# Editing a nanobody against S100-A10

The target is protein S100-A10: MPSQLEHAMETLMFTFHKYAGDKEHLAKEDLRALMDKEFPGFLENQRDPNALDRILRDVEQSRDGRVGFQGFFSLVAGLTIACN

The starting nanobody, numbered sequentially along its chain, is: QVQLQESGGGLVQAGGSLRLSCAASGRTFSINQMAWFRQTPGKEREFVAAINRRGDITLYADSVKGRLTISRGNAKNTVSLQMNVLKPDDTAVYYCAAIVLVGLELKYYWGQGTQVTVSS

The predicted pose of the binder on its target:
Amino acid sequence: MPSQLEHAMETLMFTFHKYAGDKEHLAKEDLRALMDKEFPGFLENQRDPNALDRILRDVEQSRDGRVGFQGFFSLVAGLTIACN
Amino acid sequence: QVQLQESGGGLVQAGGSLRLSCAASGRTFSINQMAWFRQTPGKEREFVAAINRRGDITLYADSVKGRLTISRGNAKNTVSLQMNVLKPDDTAVYYCAAIVLVGLELKYYWGQGTQVTVSS
């Protein structure tokens, strides 16, 4: 049986597939959809209309507005820290 | 470096069932996950289901939950999609994907697709 940690890691990969689709990366609007569905209320609670753009800048690898899995993983880690 | 071949598509009446299969070949030792996506004309491919290497962890799209079941096949590096209580809305080309984790990035390999048509 998978451990809770293994299950969480597999779910992170599956969640990435769900929103990245056949692009194999998250564009800005994919990231918005992911944040709204998976972390409801988070963007609104920032009280900053540029919050998504700042998040995108922090996690994109090539300044092209594309977020790979590594960037997505970094986002999840950052959210975990911020919500504690 | 990974090749995928889907099979099992066809025409079926609404309420019917089909079983899709996907076999991976090539450098299959590195495959971490396999998945099914589907696409209707004029739309982007949508996620349907995914399964890990061992076959004990799965994820489904909300639109198919309870009707479609992804599983590992008997043969090495195969996956199946059991499709029950099919609806005309399930009509699409179904694509198999193999996902490889390289460092902290994912690489996707895609099959050619198999057509599923559900008549009313």

Every structure here comes from a model, and every effect on binding is predicted from those structures rather than measured.

## 1. Tryptophan at 104

Tryptophan in place of Leu104, in the binder's CDR3 loop, is predicted to leave complex formation about unchanged. Leucine rests against target Gln70, and their backbones share a hydrogen bond. Tryptophan keeps the contact but loses the bond, and its larger ring finds no new partner. The starting design remains the baseline.

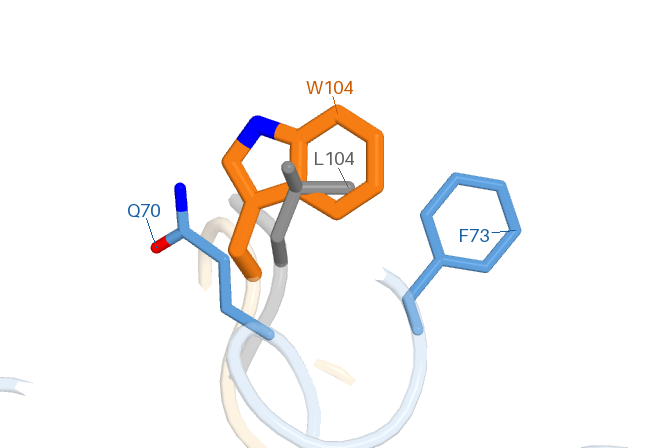
Tryptophan in place of Leu104 near target Gln70 and Phe73, with the old side chain gray, the new one orange and target residues blue. Dashes in these pictures mark polar contacts in a single prediction; some don't hold up in repeat predictions, and the text doesn't count them.

## 2. Phenylalanine at 104

The mutant with phenylalanine in place of Leu104 is expected to bind about as well as the baseline. Both the packing and the backbone bond with target Gln70 survive. An aromatic ring alone seems to add little here, and leucine stays.

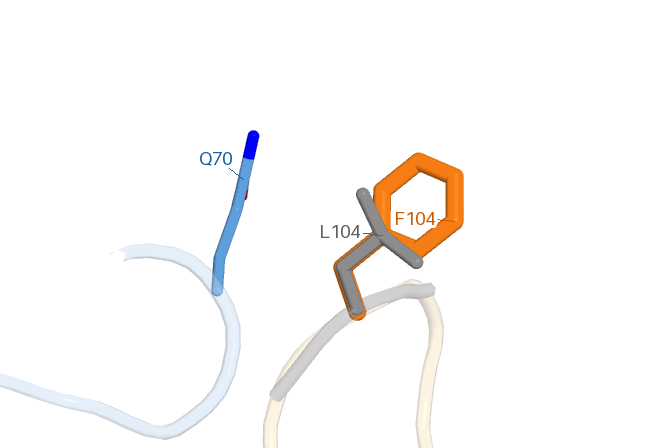
Phenylalanine in place of Leu104 beside target Gln70.

## 3. Phenylalanine at 108

With phenylalanine in place of Tyr108 in CDR3, the modelled binder appears to hold the target less tightly. Tyrosine lies against target His17 and Glu24 and hydrogen-bonds to the histidine. Losing its hydroxyl may cost that bond, although the mutant cannot be placed reliably enough to tell. Tyrosine stays.

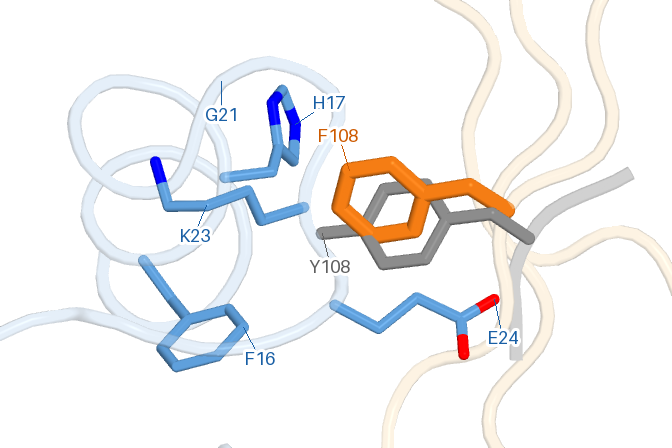
Phenylalanine in place of Tyr108 near target His17 and Glu24.

## 4. Positions 99, 106 and 108

Serine in place of Ile99, valine in place of Leu106 and lysine in place of Tyr108 are together predicted to disfavor complex formation. In the baseline's CDR3, Ile99 touches target His17, Leu106 meets target Phe16 and Phe69, and Tyr108 bonds to target His17. Shorter side chains at 99 and 106 may thin the packing, but the mutant's placement is uncertain and no single edit can be blamed. None is kept.

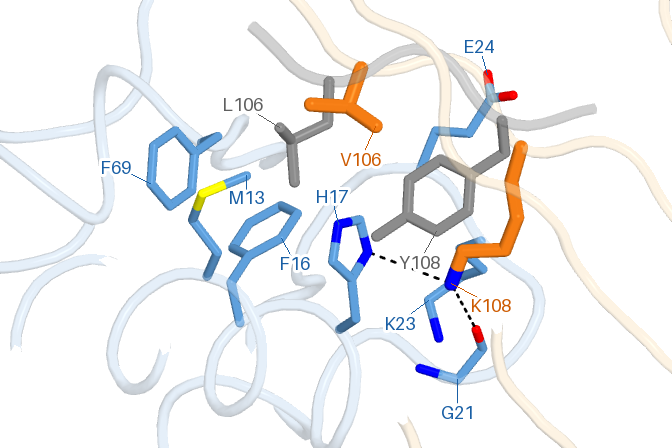
Lysine in place of Tyr108 and valine in place of Leu106 near target Phe16, His17, Glu24 and Phe69.

## 5. Tyrosine at 51

For tyrosine in place of Ile51 in CDR2, the prediction is weaker binding. Isoleucine only grazes target Phe14, and the mutant has no dependable bound structure, so contacts do not explain the loss. The edit is dropped.

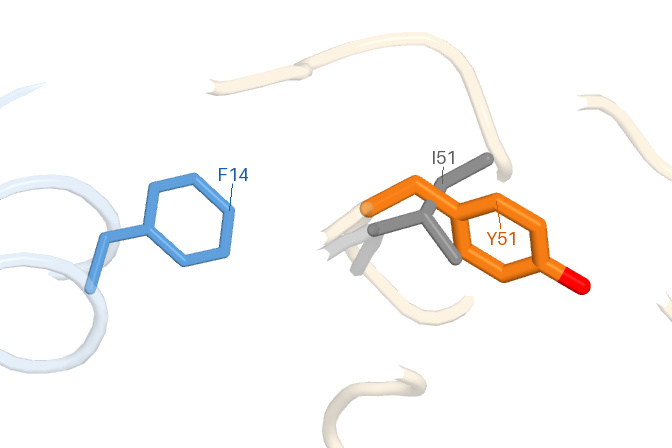
Tyrosine in place of Ile51 near target Phe14.

## 6. Tyrosine at 57

With tyrosine in place of Ile57 in CDR2, the binder is computed to bind about as tightly as before. Isoleucine touches target Pro2, His7, Glu10 and Phe14. Tyrosine keeps the last three and trades the proline for packing and a hydrogen bond with target Thr11. Gain and loss may cancel, and the baseline stands.

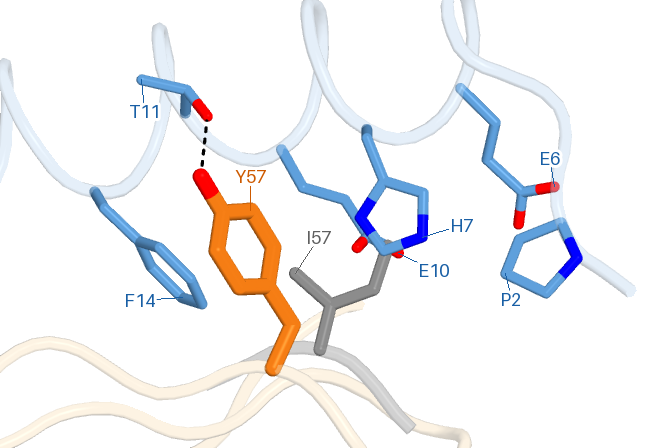
Tyrosine in place of Ile57 among target Pro2, His7, Glu10, Thr11 and Phe14.

## 7. Proline at 32

Proline in place of Asn32 in CDR1 is expected to disfavor complex formation. Asparagine merely brushes target Met13, so there is little contact to lose. Proline restricts the backbone and could distort the loop, but no trustworthy model of the complex confirms this. Asparagine stays.

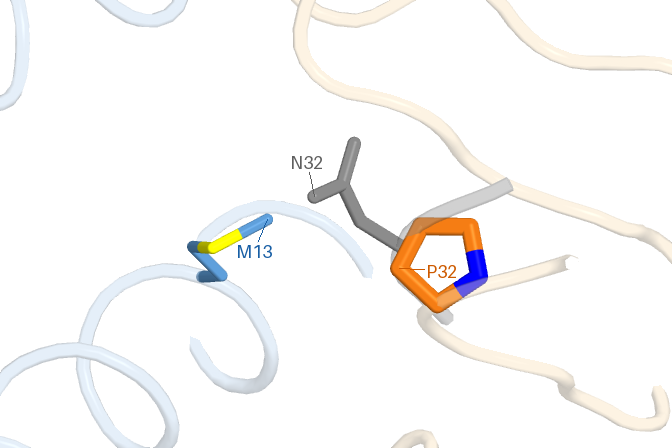
Proline in place of Asn32 near target Met13.

## 8. Asparagine at 57

The mutant with asparagine in place of Ile57 is predicted to bind better. Where isoleucine offers only packing, asparagine hydrogen-bonds to target His7 and Glu10 while still touching target Phe14. Target Glu10 also gains a hydrogen bond from binder Asn52 and a salt bridge from binder Arg54, though it loses a bond from binder Gln33. Binder residues 56 and 57 both leave target Pro2.

A small amide, able to donate and accept hydrogen bonds, seems well suited to this polar stretch of helix. This mutant becomes the baseline.

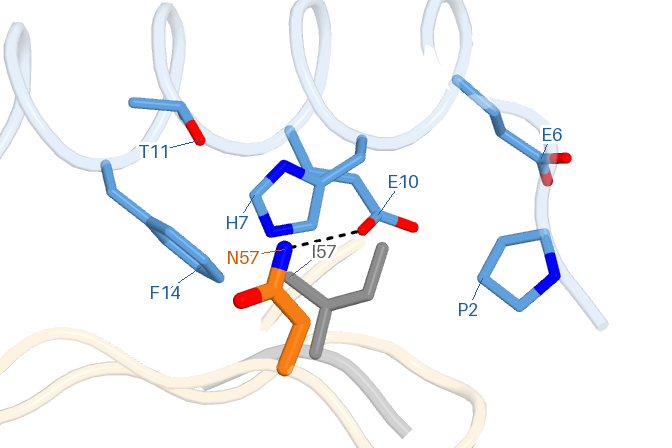
Asparagine in place of Ile57 beside target His7, Glu10 and Phe14.

## 9. Positions 50, 104 and 106

With glutamine in place of Ala50, glycine in place of Leu104 and lysine in place of Leu106, predicted binding is far weaker. In the baseline, alanine touches target Phe14, Leu104 meets target Gln70, and Leu106 meets target Phe16 and Phe69. Polar or charged groups may suit those nonpolar rings poorly, and glycine may loosen the loop. The mutant's geometry is unresolved, however, and the three effects cannot be separated. All are discarded.

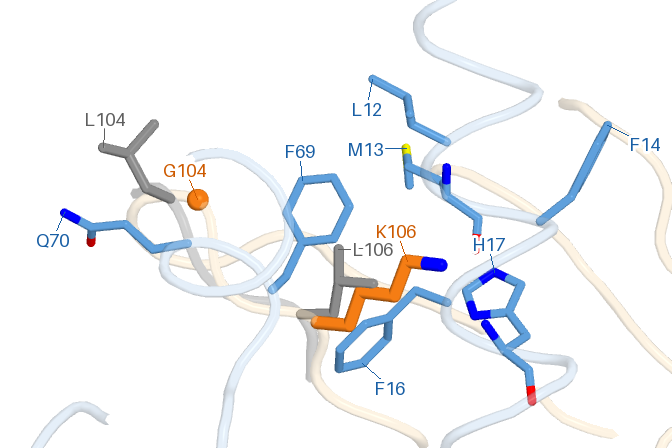
Lysine in place of Leu106 and glycine in place of Leu104, laid onto the baseline's pose near target Phe16, Phe69 and Gln70.

## 10. Aspartate at 52

Aspartate in place of Asn52 in CDR2 is computed to disfavor complex formation. Asparagine hydrogen-bonds to target Glu10. Aspartate, nearly the same shape, still touches the glutamate but replaces that bond with two negative charges close together. Repulsion and the lost bond probably account for the result, and asparagine stays.

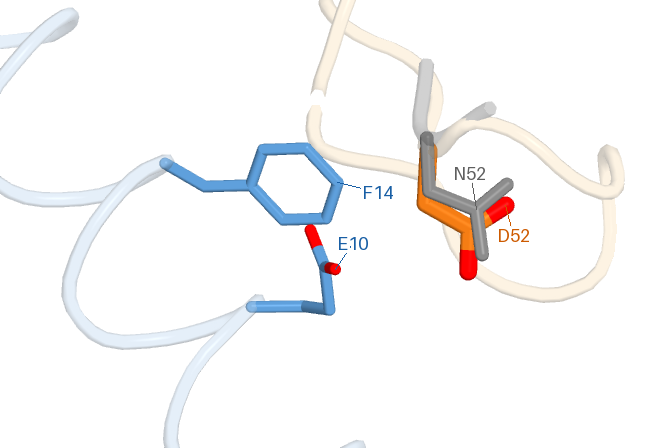
Aspartate in place of Asn52 near target Glu10 and Phe14.

## 11. Phenylalanine at 106

For phenylalanine in place of Leu106, the prediction is better binding. Leucine reaches target Phe16 and Phe69, while the ring keeps both and adds target Met13 and His17. Fuller coverage of this largely nonpolar patch seems to outweigh two costs: binder Asp56 now sits near the like charge of target Glu10, and binder Gln33 loses a bond to that glutamate's backbone. The edit joins the baseline.

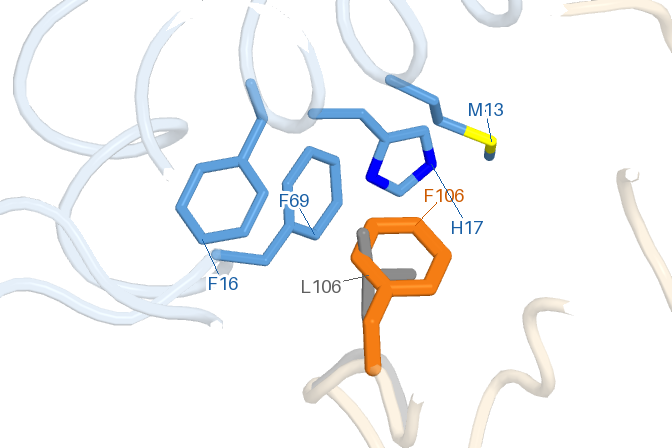
Phenylalanine in place of Leu106 among target Met13, Phe16, His17 and Phe69.

## 12. Positions 103, 104 and 108

With serine in place of Gly103, tryptophan in place of Leu104 and arginine in place of Tyr108, the binder is expected to bind far less tightly. The leucine touches target Gln70 and the tyrosine bonds to target His17, while the glycine has no lasting target contact. Glycine may permit a bend in CDR3 that serine resists, but without a reliable mutant structure the cause remains open. The baseline is unchanged.

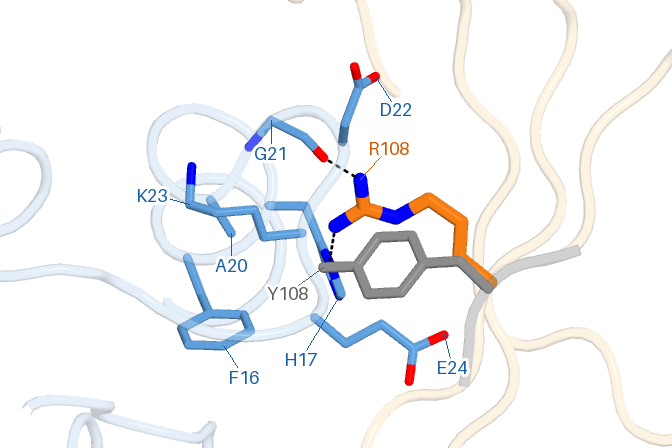
Arginine in place of Tyr108 near target His17, Gly21 and Glu24.

## 13. Tryptophan at 108

Tryptophan in place of Tyr108 is predicted to strongly disfavor complex formation. Like phenylalanine, it lacks the hydroxyl that tyrosine can offer target His17, and its bulk may also crowd the neighboring target loop. Its placement is uncertain, but the two mutants suggest that an aromatic ring is not enough here. Tyrosine stays.

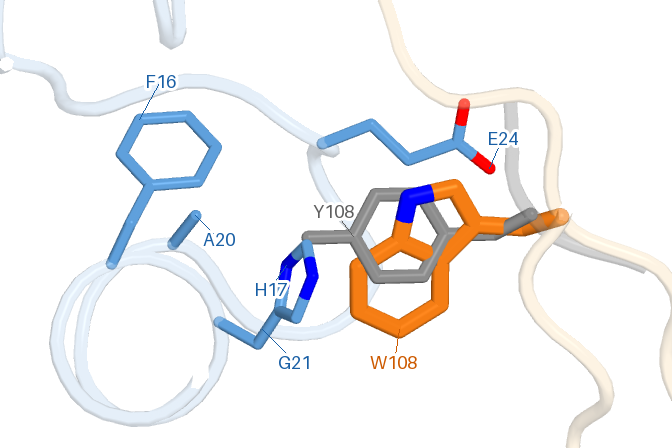
Tryptophan in place of Tyr108 near target His17, Ala20, Gly21 and Glu24.

## 14. Positions 32, 104 and 108

The mutant with aspartate in place of Asn32, tryptophan in place of Leu104 and arginine in place of Tyr108 is computed to bind worse. Binder position 32 has no stable target contact either way, and position 104 shifts from target Gln70 to Phe73. Arginine touches target Asp22 and bonds to the backbone of target Gly21 and Lys23, but gives up tyrosine's bond to target His17.

Binder Gln33 also loses its bond to that histidine, and binder Arg45 loses a salt bridge to target Asp22. Such losses may outweigh new contacts with target Lys18. The edits are dropped.

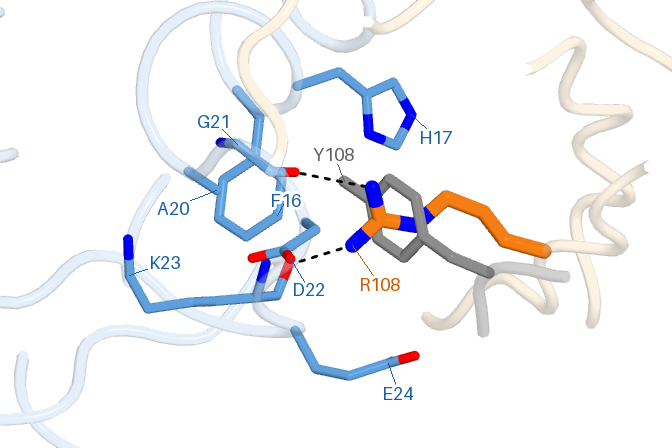
Arginine in place of Tyr108 near target His17, Gly21, Asp22 and Lys23.

## 15. Leucine at 50

With leucine in place of Ala50 in CDR2, the modelled binder appears to bind far less tightly. Leucine keeps alanine's contact with target Phe14 and adds target His17. Yet binder Phe47 loses that histidine, binder Gln33 loses target Met13, and binder Arg45 loses its salt bridge to target Asp22. Extra bulk probably disturbs the surrounding fit, so an added contact need not be a gain. Alanine stays.

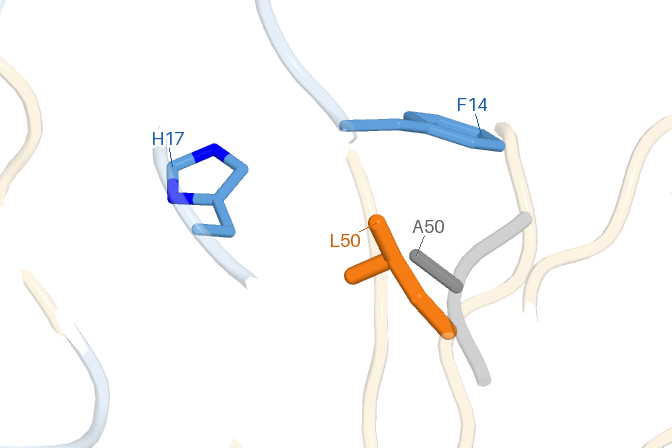
Leucine in place of Ala50 beside target Phe14 and His17.

## 16. Positions 54, 57 and 106

Serine in place of Arg54, arginine in place of Asn57 and leucine in place of Phe106 are together expected to disfavor complex formation. Serine gives up the contact with target Pro2, and leucine the one with target His17. The new arginine keeps asparagine's neighbors, forming a salt bridge with target Glu10 and a bond to target Thr11. Undoing the earlier gain at 106 plausibly contributes, though the edits are not isolated here. None is kept.

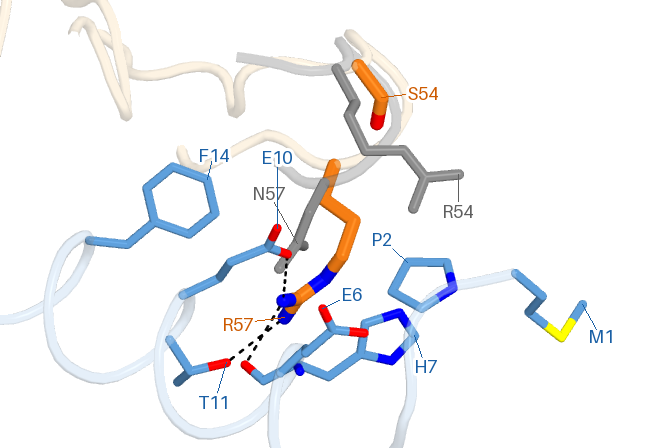
Arginine in place of Asn57 and serine in place of Arg54 near target Pro2, His7, Glu10 and Thr11.

## 17. Positions 100, 104 and 108

For glutamate in place of Val100, tryptophan in place of Leu104 and arginine in place of Tyr108, the prediction is better binding. Tryptophan keeps leucine's contact with target Gln70 and adds target Phe69 and Phe73. Arginine bonds to the backbone of target Gly21, Asp22 and Lys23, this time preserving the bond to target His17. Binder Leu101 also reaches target Phe69. All three edits enter the baseline.

Mutants 12 and 14 have the same tryptophan and arginine, so the third edit matters. Neither valine nor glutamate at binder position 100 steadily touches the target, which suggests an indirect effect, perhaps on the shape of CDR3.

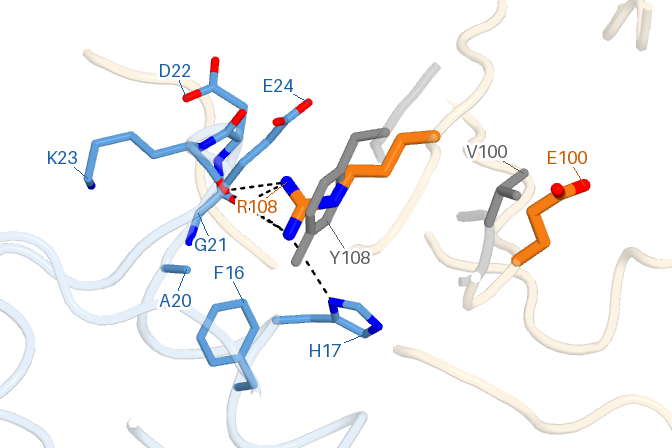
Arginine in place of Tyr108 and glutamate in place of Val100, shown with target His17, Gly21, Asp22 and Lys23.

## 18. Tyrosine at 54

With tyrosine in place of Arg54 in CDR2, the binder is predicted to bind more tightly. Both side chains rest on target Pro2, but an aromatic face may suit the proline ring better. Binder Asp56 also no longer sits close to target Glu10, which may ease repulsion. The edit is kept.

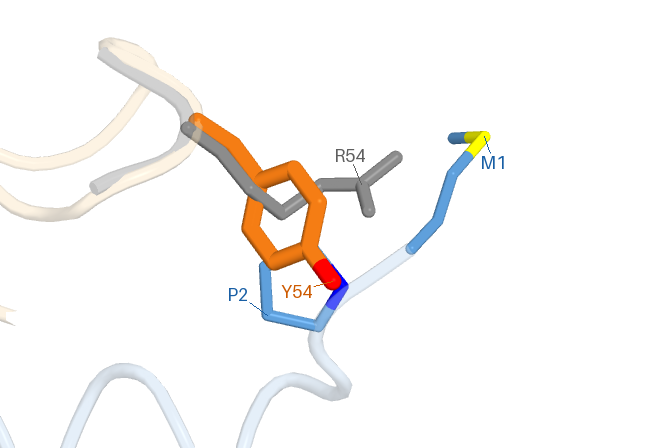
Tyrosine in place of Arg54 near target Met1 and Pro2.

## What the predictions favor

Mutant 18 is the best design overall and is predicted to bind far better than the start. It carries Tyr54, Asn57, Glu100, Trp104, Phe106 and Arg108.

Its sequence is: QVQLQESGGGLVQAGGSLRLSCAASGRTFSINQMAWFRQTPGKEREFVAAINRYGDNTLYADSVKGRLTISRGNAKNTVSLQMNVLKPDDTAVYYCAAIELVGWEFKRYWGQGTQVTVSS

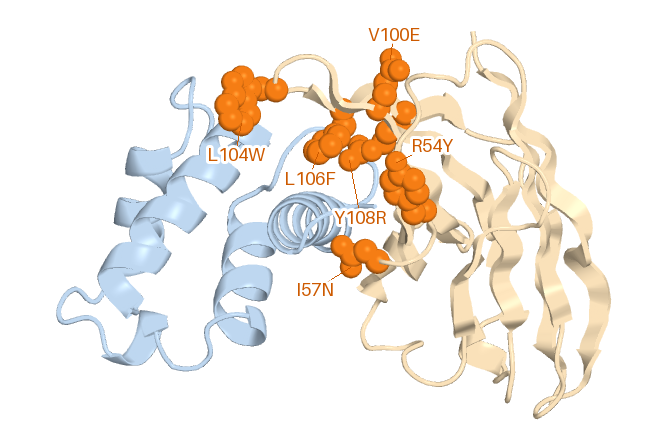
The final complex, with the target pale blue, the binder pale orange and side chains that differ from the start as orange spheres.

Around target His7 and Glu10, the predictions favor small, neutral hydrogen-bonding side chains, namely asparagines at binder positions 52 and 57. They favor tyrosine at 54 against target Pro2, a small alanine at 50 against target Phe14, and phenylalanine at 106 across target Met13, Phe16, His17 and Phe69.

Binder position 108 seems to need a hydrogen bond to target His17. Tyrosine supplies one, and arginine can too, but arginine is favored only in the combination with binder Trp104 and Glu100, so those three are best carried together.

In the binder, the predictions argue against bulk at 50, negative charge at 52, tyrosine at 51, proline at 32, and phenylalanine or tryptophan at 108.